# Fitting a helical minibinder to a hexapeptide repeat protein

A protein surface made of strands and loops mixes charged, polar and nonpolar groups. A binder must cover the nonpolar ones while compensating the others for the water they lose. Here a 77-residue minibinder faces that problem on a bacterial transferase hexapeptide repeat protein.

Target: MRRNKGSYIAIRTKLLLKSIDAIKIGKGSCISEFSTIIINDDRNNSFRGSELIIGENTYIGEYNNIRAGGGRIIIGDKCLISQHITITASNHSIRQGIYIADQPWSTVNNYVIIGNDVWIGANTIVLPGVNIGDGAVIGGGSVVTKDIPANAIAVGNPAKVIKYRPN

Starting binder: GYTPEQLRSKLNNMVRFGKRIGGLEDEAEGFPEEIKSEAELKAFEERLRRFAEEHPEDREQIESFLKKLRESFDKLQ

Predicted complex (target, then binder):
Amino acid sequence: MRRNKGSYIAIRTKLLLKSIDAIKIGKGSCISEFSTIIINDDRNNSFRGSELIIGENTYIGEYNNIRAGGGRIIIGDKCLISQHITITASNHSIRQGIYIADQPWSTVNNYVIIGNDVWIGANTIVLPGVNIGDGAVIGGGSVVTKDIPANAIAVGNPAKVIKYRPN
Amino acid sequence: GYTPEQLRSKLNNMVRFGKRIGGLEDEAEGFPEEIKSEAELKAFEERLRRFAEEHPEDREQIESFLKKLRESFDKLQ
């Protein structure tokens, strides 16, 4: 168990960080077992600000794949991030005439913003450039390709709003 | 369509992110948590663009972010 100011990362979660400063976890938050956290800069990537910021009292469950390399992932307070979730901050560039592996990572919308009080169901994928508003609920098995409004309940691939949380 | 409250929440999240990518979190007397006026938005945009001039490696991220921020602000009006 790895501790940081009243937060912790489970010992069987793998961390591949460009530096310890690339990850910040607020008080009361945790990352559970068997996740993979990768925050690295690519040799071809001019972006140097790769980071993962997690607010206070947020739970990140098991077997998650959180990749902030080439971008930034911000997760707010009191979130429930379930299991087997992939969050990716950046894309490869895909211009024709150059092998994709030889292109730098894209710096266009190279971030994911997740607000406060968000629940993301298991087996969800969150793509780069997405802003998930405060209080949103994402159903399990979803692929979030576009912004999700506050308090919305969204499901599917691609995720679509089906209703809003009750008052 | 988004309600005004939902658009405000989205914009506030974007302002929080903008402060992070523009190196503004550590500045005393920084920008507010909410941007409520055209004048405030323009000041925020100018500050981030100035940061991008000093940190060219962040320029593309900042410009793409500012475009999305402007679009979100305009929808709230």

All structures and binding outcomes here are computed, and none is measured. Each variant is compared with the parent, the best design up to that point. The starting binder has no reliably predicted position on the target.

## Binder helices 1 and 3

Once S9G is in the sequence, predicted affinity is about the same. Glycine removes a hydroxyl from helix 1 and generally makes a helix more flexible, but neither version docks convincingly, so there are no contacts to compare. The parent stays.

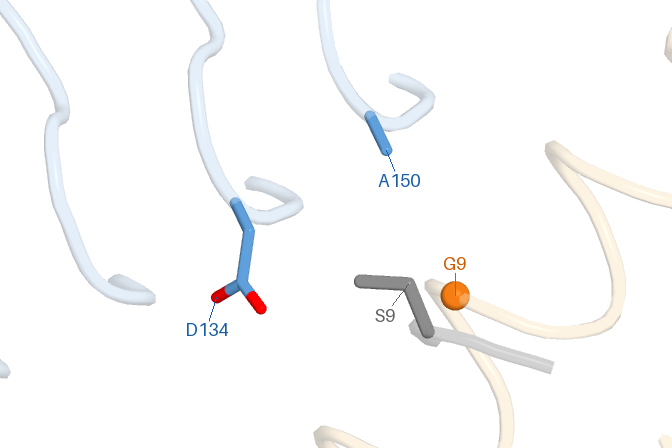
S9G near target Asp134 and Ala150, with the old side chain in gray, the new in orange and target residues in blue. In every panel, a dashed line is a polar contact in that particular model; some don't hold up in repeat predictions, and the text doesn't count them.

For S64N+F65S, the computed verdict is a roughly equivalent binder. Adding an amide and removing an aromatic ring on helix 3 leaves the placement unresolved, and neither replacement is kept.

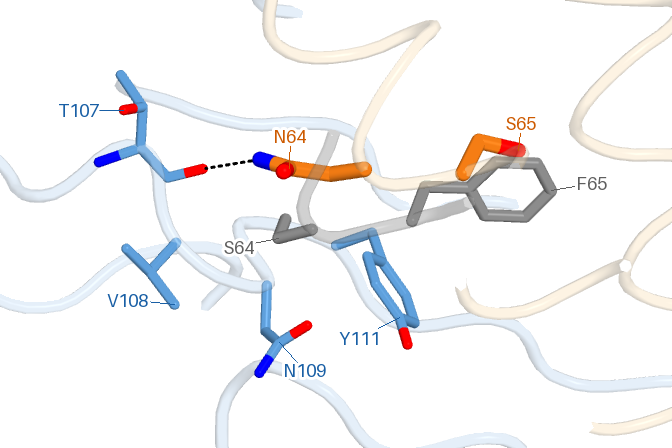
S64N+F65S with target Thr107, Val108, Asn109 and Tyr111.

Predicted affinity for R20A is greatly improved. The binder now takes a defined position, with Ala20 of helix 1 just grazing target Glu51, Ile53 and Ile74. Since alanine contributes so little contact, the likely benefit is the removal of a long, charged side chain that kept the helix from settling against these strands. This variant becomes the parent.

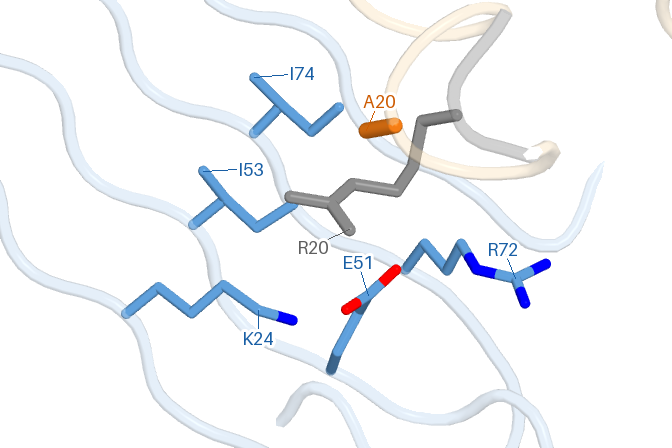
R20A with target Glu51, Ile53, Arg72 and Ile74.

## Polar side chains along helix 1

Our calculations indicate that Q6M strongly disfavors complex formation. Binder Gln6 rests against target Pro149 and Ala150 and hydrogen bonds to the Ala150 backbone. Methionine lies against target Pro149 and Tyr164 without that bond, while binder Asn13 switches its hydrogen bond from target Asp134 to Asn131. The amide probably helps fasten the helix to this loop, and Gln6 stays.

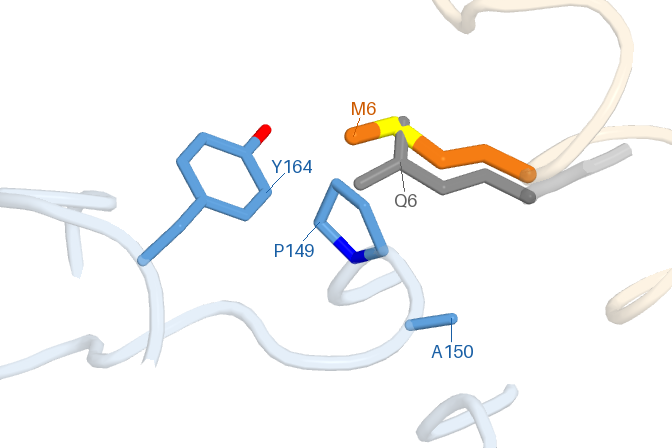
Q6M with target Pro149, Ala150 and Tyr164.

With R16Q in the sequence, affinity is expected to be much lower. Binder Arg16 only brushes target Ile74, Ile114, Gly115 and Asn116, yet with glutamine the binder has no dependable placement. Such light contacts do not explain so large a loss, although the positive charge may matter. Arg16 is retained.

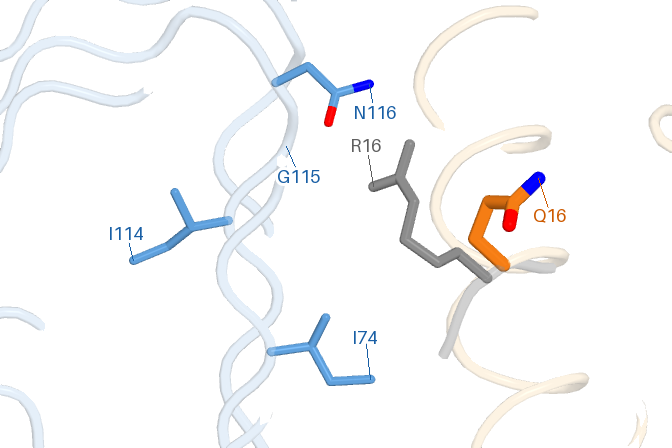
R16Q with target Ile74, Ile114, Gly115 and Asn116.

The predicted verdict on Q6E+K68E is an impaired binder. Binder Glu6 keeps target Pro149 but trades the Ala150 backbone bond for one to Tyr164. Binder Ser9 and Asn13 lose their bonds to target Asp134, while new ones join binder Tyr2 to target Asp147 and binder Asn13 to target Asn131 and Ile132. Position 68 on helix 3 skims the target in either form. The two replacements cannot be judged separately, and both are dropped.

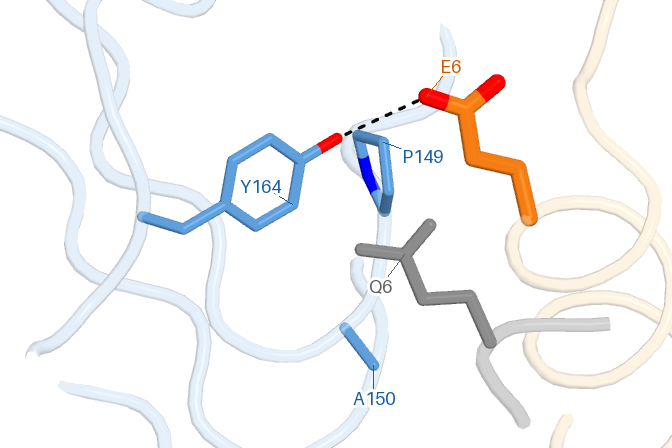
Q6E with target Pro149, Ala150 and Tyr164.

## Around target Arg72 and Phe47

Predicted affinity for K10R+Q61M is compromised. Binder Arg10 preserves the salt bridge that lysine makes to target Asp147. On helix 3, Gln61 lies against target Phe47 and Asn110 and hydrogen bonds to Arg72 and Asn110. Methionine gives up those bonds for packing against target Arg72, Asn110 and Tyr111 and a backbone bond to Thr107. Lost polar pairing is a plausible cause, though K10R may contribute. The parent stands.

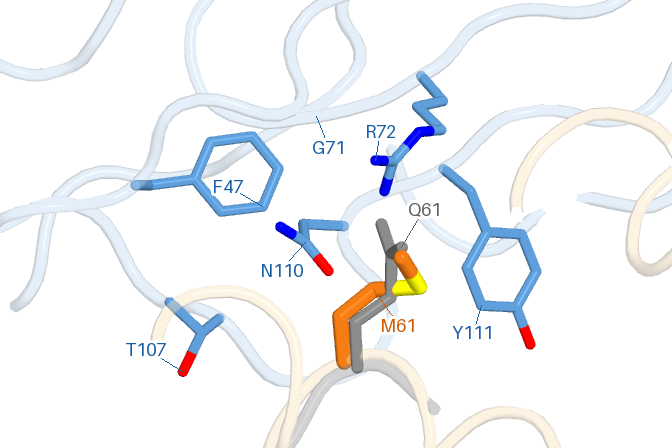
Q61M with target Phe47, Arg72, Thr107, Asn110 and Tyr111.

The calculations indicate that M14Y+Q61E favors complex formation. Binder Met14 hardly reaches target Ile113 and Asn131, whereas tyrosine sits against both and against Tyr111. Binder Glu61 forms a salt bridge with target Arg72 as binder Asp58 loses its own, and binder Phe65 leaves target Tyr111.

Along helix 1, Ser9 gains a hydrogen bond to the backbone of target Asp134, the Lys10 backbone bonds to target Asn131, and Asn13 moves from target Asp134 to Asn131. Either replacement could account for the gain, and both pass into the new parent.

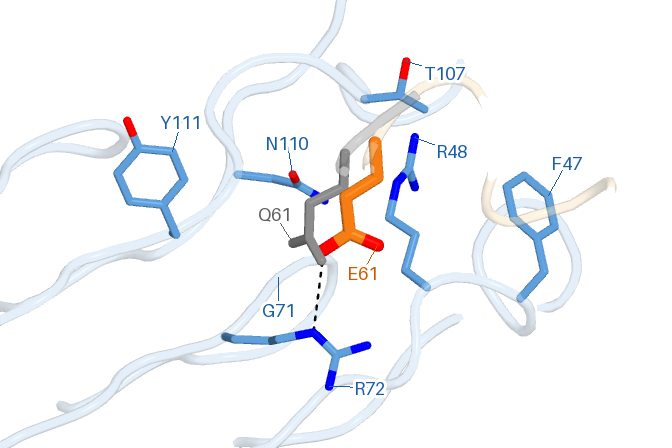
Q61E with target Phe47, Arg72, Thr107 and Asn110.

Once E57N is introduced, computed affinity is essentially unchanged. Binder Glu57 grazes target Phe47, and asparagine instead grazes Ser46 and Arg48 in the same loop. Neither appears to contribute much in this setting, and the parent keeps glutamate.

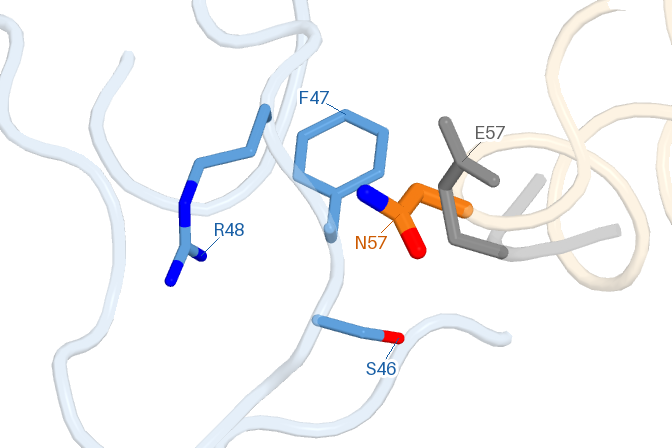
E57N with target Ser46, Phe47 and Arg48.

## The target's strands and the Pro149 loop

For Y14V, the modelled verdict is a severely impaired binder. Valine gives up the ring's packing against target Tyr111, Ile113 and Asn131, scarcely reaching the last, and the bond from the binder's Lys10 backbone to target Asn131 disappears. New packing of binder Ser9 on target Asp134 and binder Glu25 on target Ile53 does not compensate. Valine is probably too short for this patch, and Tyr14 stays.

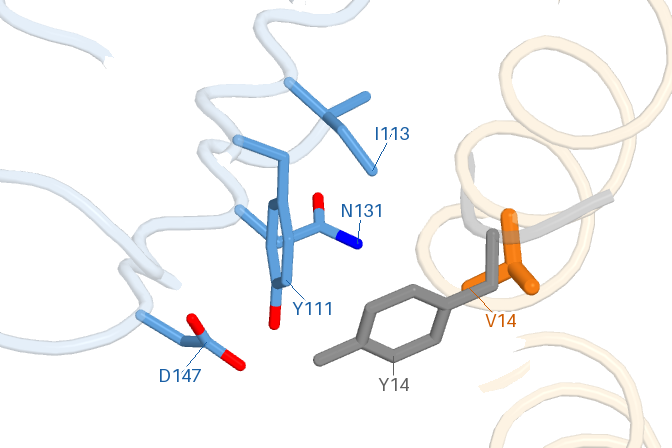
Y14V with target Tyr111, Ile113 and Asn131.

Expected affinity for Y14H+E60R is heavily compromised. Histidine makes only glancing contact with target Ile113 and Asn131, and the binder's Lys10 backbone bond is again lost. Binder Glu60 hydrogen bonds to target Thr107, whereas arginine finds no lasting partner. Either loss could matter, and neither replacement is kept.

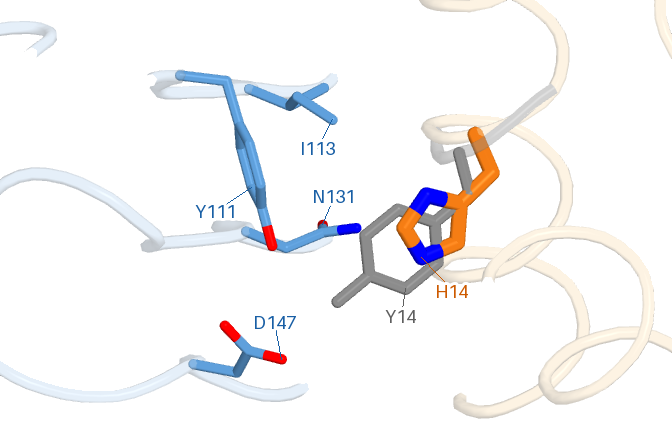
Y14H with target Tyr111, Ile113 and Asn131.

Our calculations indicate that Y2H disfavors complex formation. In this binder loop, tyrosine and histidine both lie against target Pro149, so the contacts leave the difference unexplained. The larger tyrosine ring may cover proline better, and it is retained.

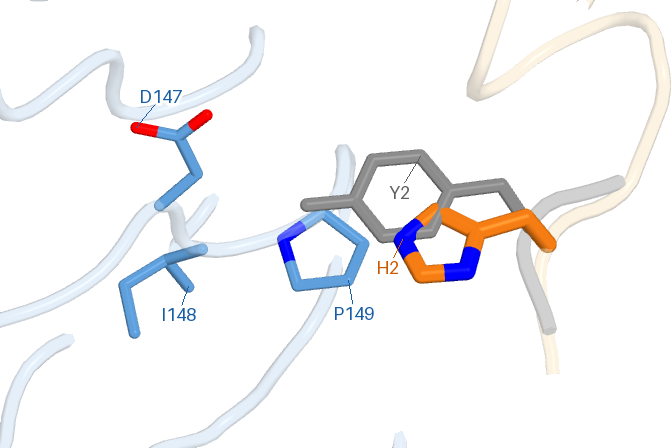
Y2H with target Asp147, Ile148 and Pro149.

With A20L in place, predicted affinity is lower. Leucine presses against target Glu51, Ile53 and Ile74, which alanine only skims, and binder Lys10 gains packing on target Asp147. More contact is therefore no guarantee of improvement. Since both leucine and arginine fare worse than alanine, the helix probably has little room here. Ala20 stays.

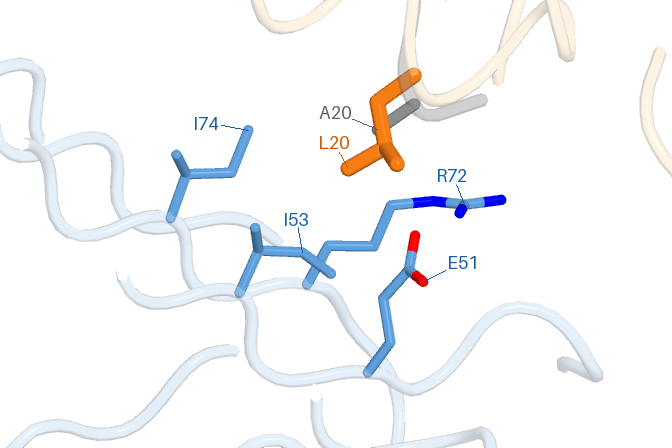
A20L with target Glu51, Ile53, Arg72 and Ile74.

The computed verdict on N13D is a greatly impaired binder. Binder Asn13 nestles against target Ile113 and Asn131, hydrogen bonding to Asn131 and the Ile132 backbone. With aspartate, no reliable complex is predicted. The shapes are similar, so the likely causes are the loss of a hydrogen bond donor and a new negative charge near target Asp134. The parent keeps asparagine.

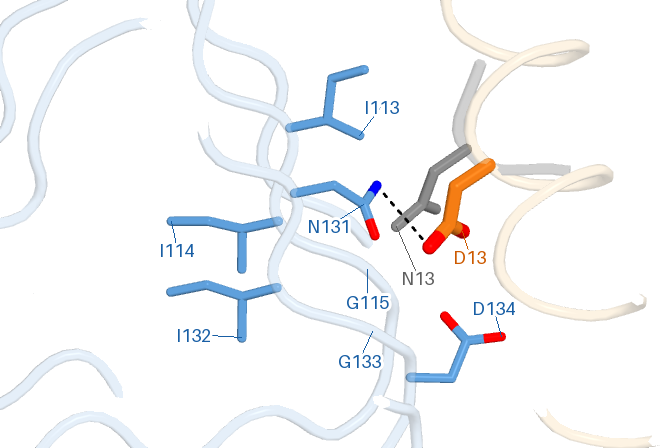
N13D with target Ile113, Asn131, Ile132 and Asp134.

Modelled affinity for Y14E is sharply compromised. Glutamate loses the ring's contacts with target Tyr111 and Ile113 and only brushes Asn131, which also loses its bond to the binder's Lys10 backbone and its packing with binder Asn13. A carboxylate seems poorly suited to this largely nonpolar patch, and Tyr14 remains.

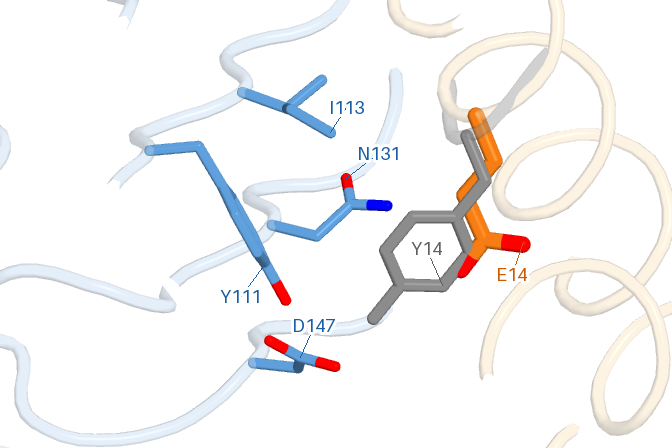
Y14E with target Tyr111, Ile113, Asn131 and Asp147.

## The loops facing helix 3

The calculations indicate that E61H favors complex formation. Where glutamate forms a salt bridge to target Arg72, histidine fits against Phe47, Arg72 and Asn110, hydrogen bonds to the latter two, and pairs its backbone with that of target Thr107. Binder Lys10, Glu57 and Asp58 gain packing on target Asp147, Ser46 and Phe47, respectively.

In exchange, binder Gln6 and Asn13 lose packing on target Ala150 and Asn131, and binder Ser9 loses its bond to the target's Asp134 backbone. Histidine probably suits this site because its flat ring can both pack and hydrogen bond. The replacement is kept.

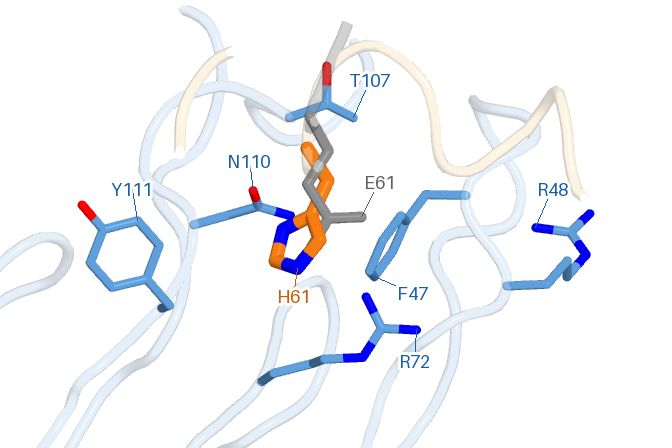
E61H with target Phe47, Arg72, Thr107 and Asn110.

## The whole interface

The best design carries M14Y+R20A+Q61H relative to the start. It has a confidently modelled interface and is predicted to bind far better than the starting binder.

Final binder: GYTPEQLRSKLNNYVRFGKAIGGLEDEAEGFPEEIKSEAELKAFEERLRRFAEEHPEDREHIESFLKKLRESFDKLQ

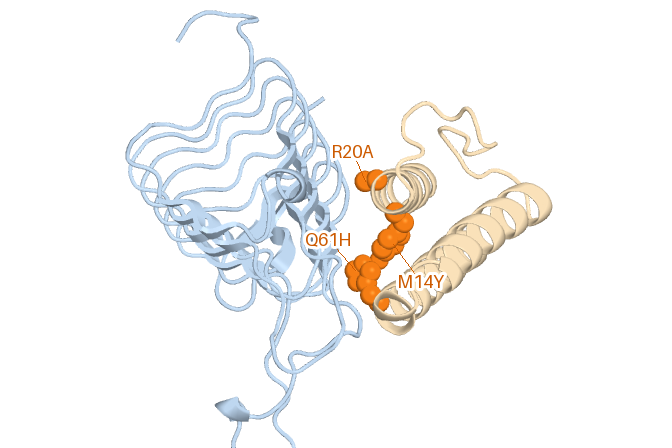
The final complex, with the target in pale blue, the binder in pale orange and side chains that differ from the start as orange spheres.

On helix 1, the predictions favor a small side chain at position 20, a large aromatic ring at 14 against target Ile113 and Asn131, and neutral amides at 6 and 13 that bond to the target's backbone. They also favor arginine at 16, which forms a salt bridge with target Asp134 in the final model, and tyrosine at loop position 2 against target Pro149. Binder Lys10 pairs with target Asp147, and binder Phe17 covers target Arg72, Ile74, Tyr111 and Ile113, though no variant isolates their contributions.

On helix 3, the predictions favor histidine over glutamate at 61, between target Phe47, Arg72 and Asn110, while position 57 accepts glutamate or asparagine. The binder changes they argue against are bulk at 20, a short or acidic side chain at 14, aspartate at 13, glutamine at 16, methionine at 6 and histidine at 2.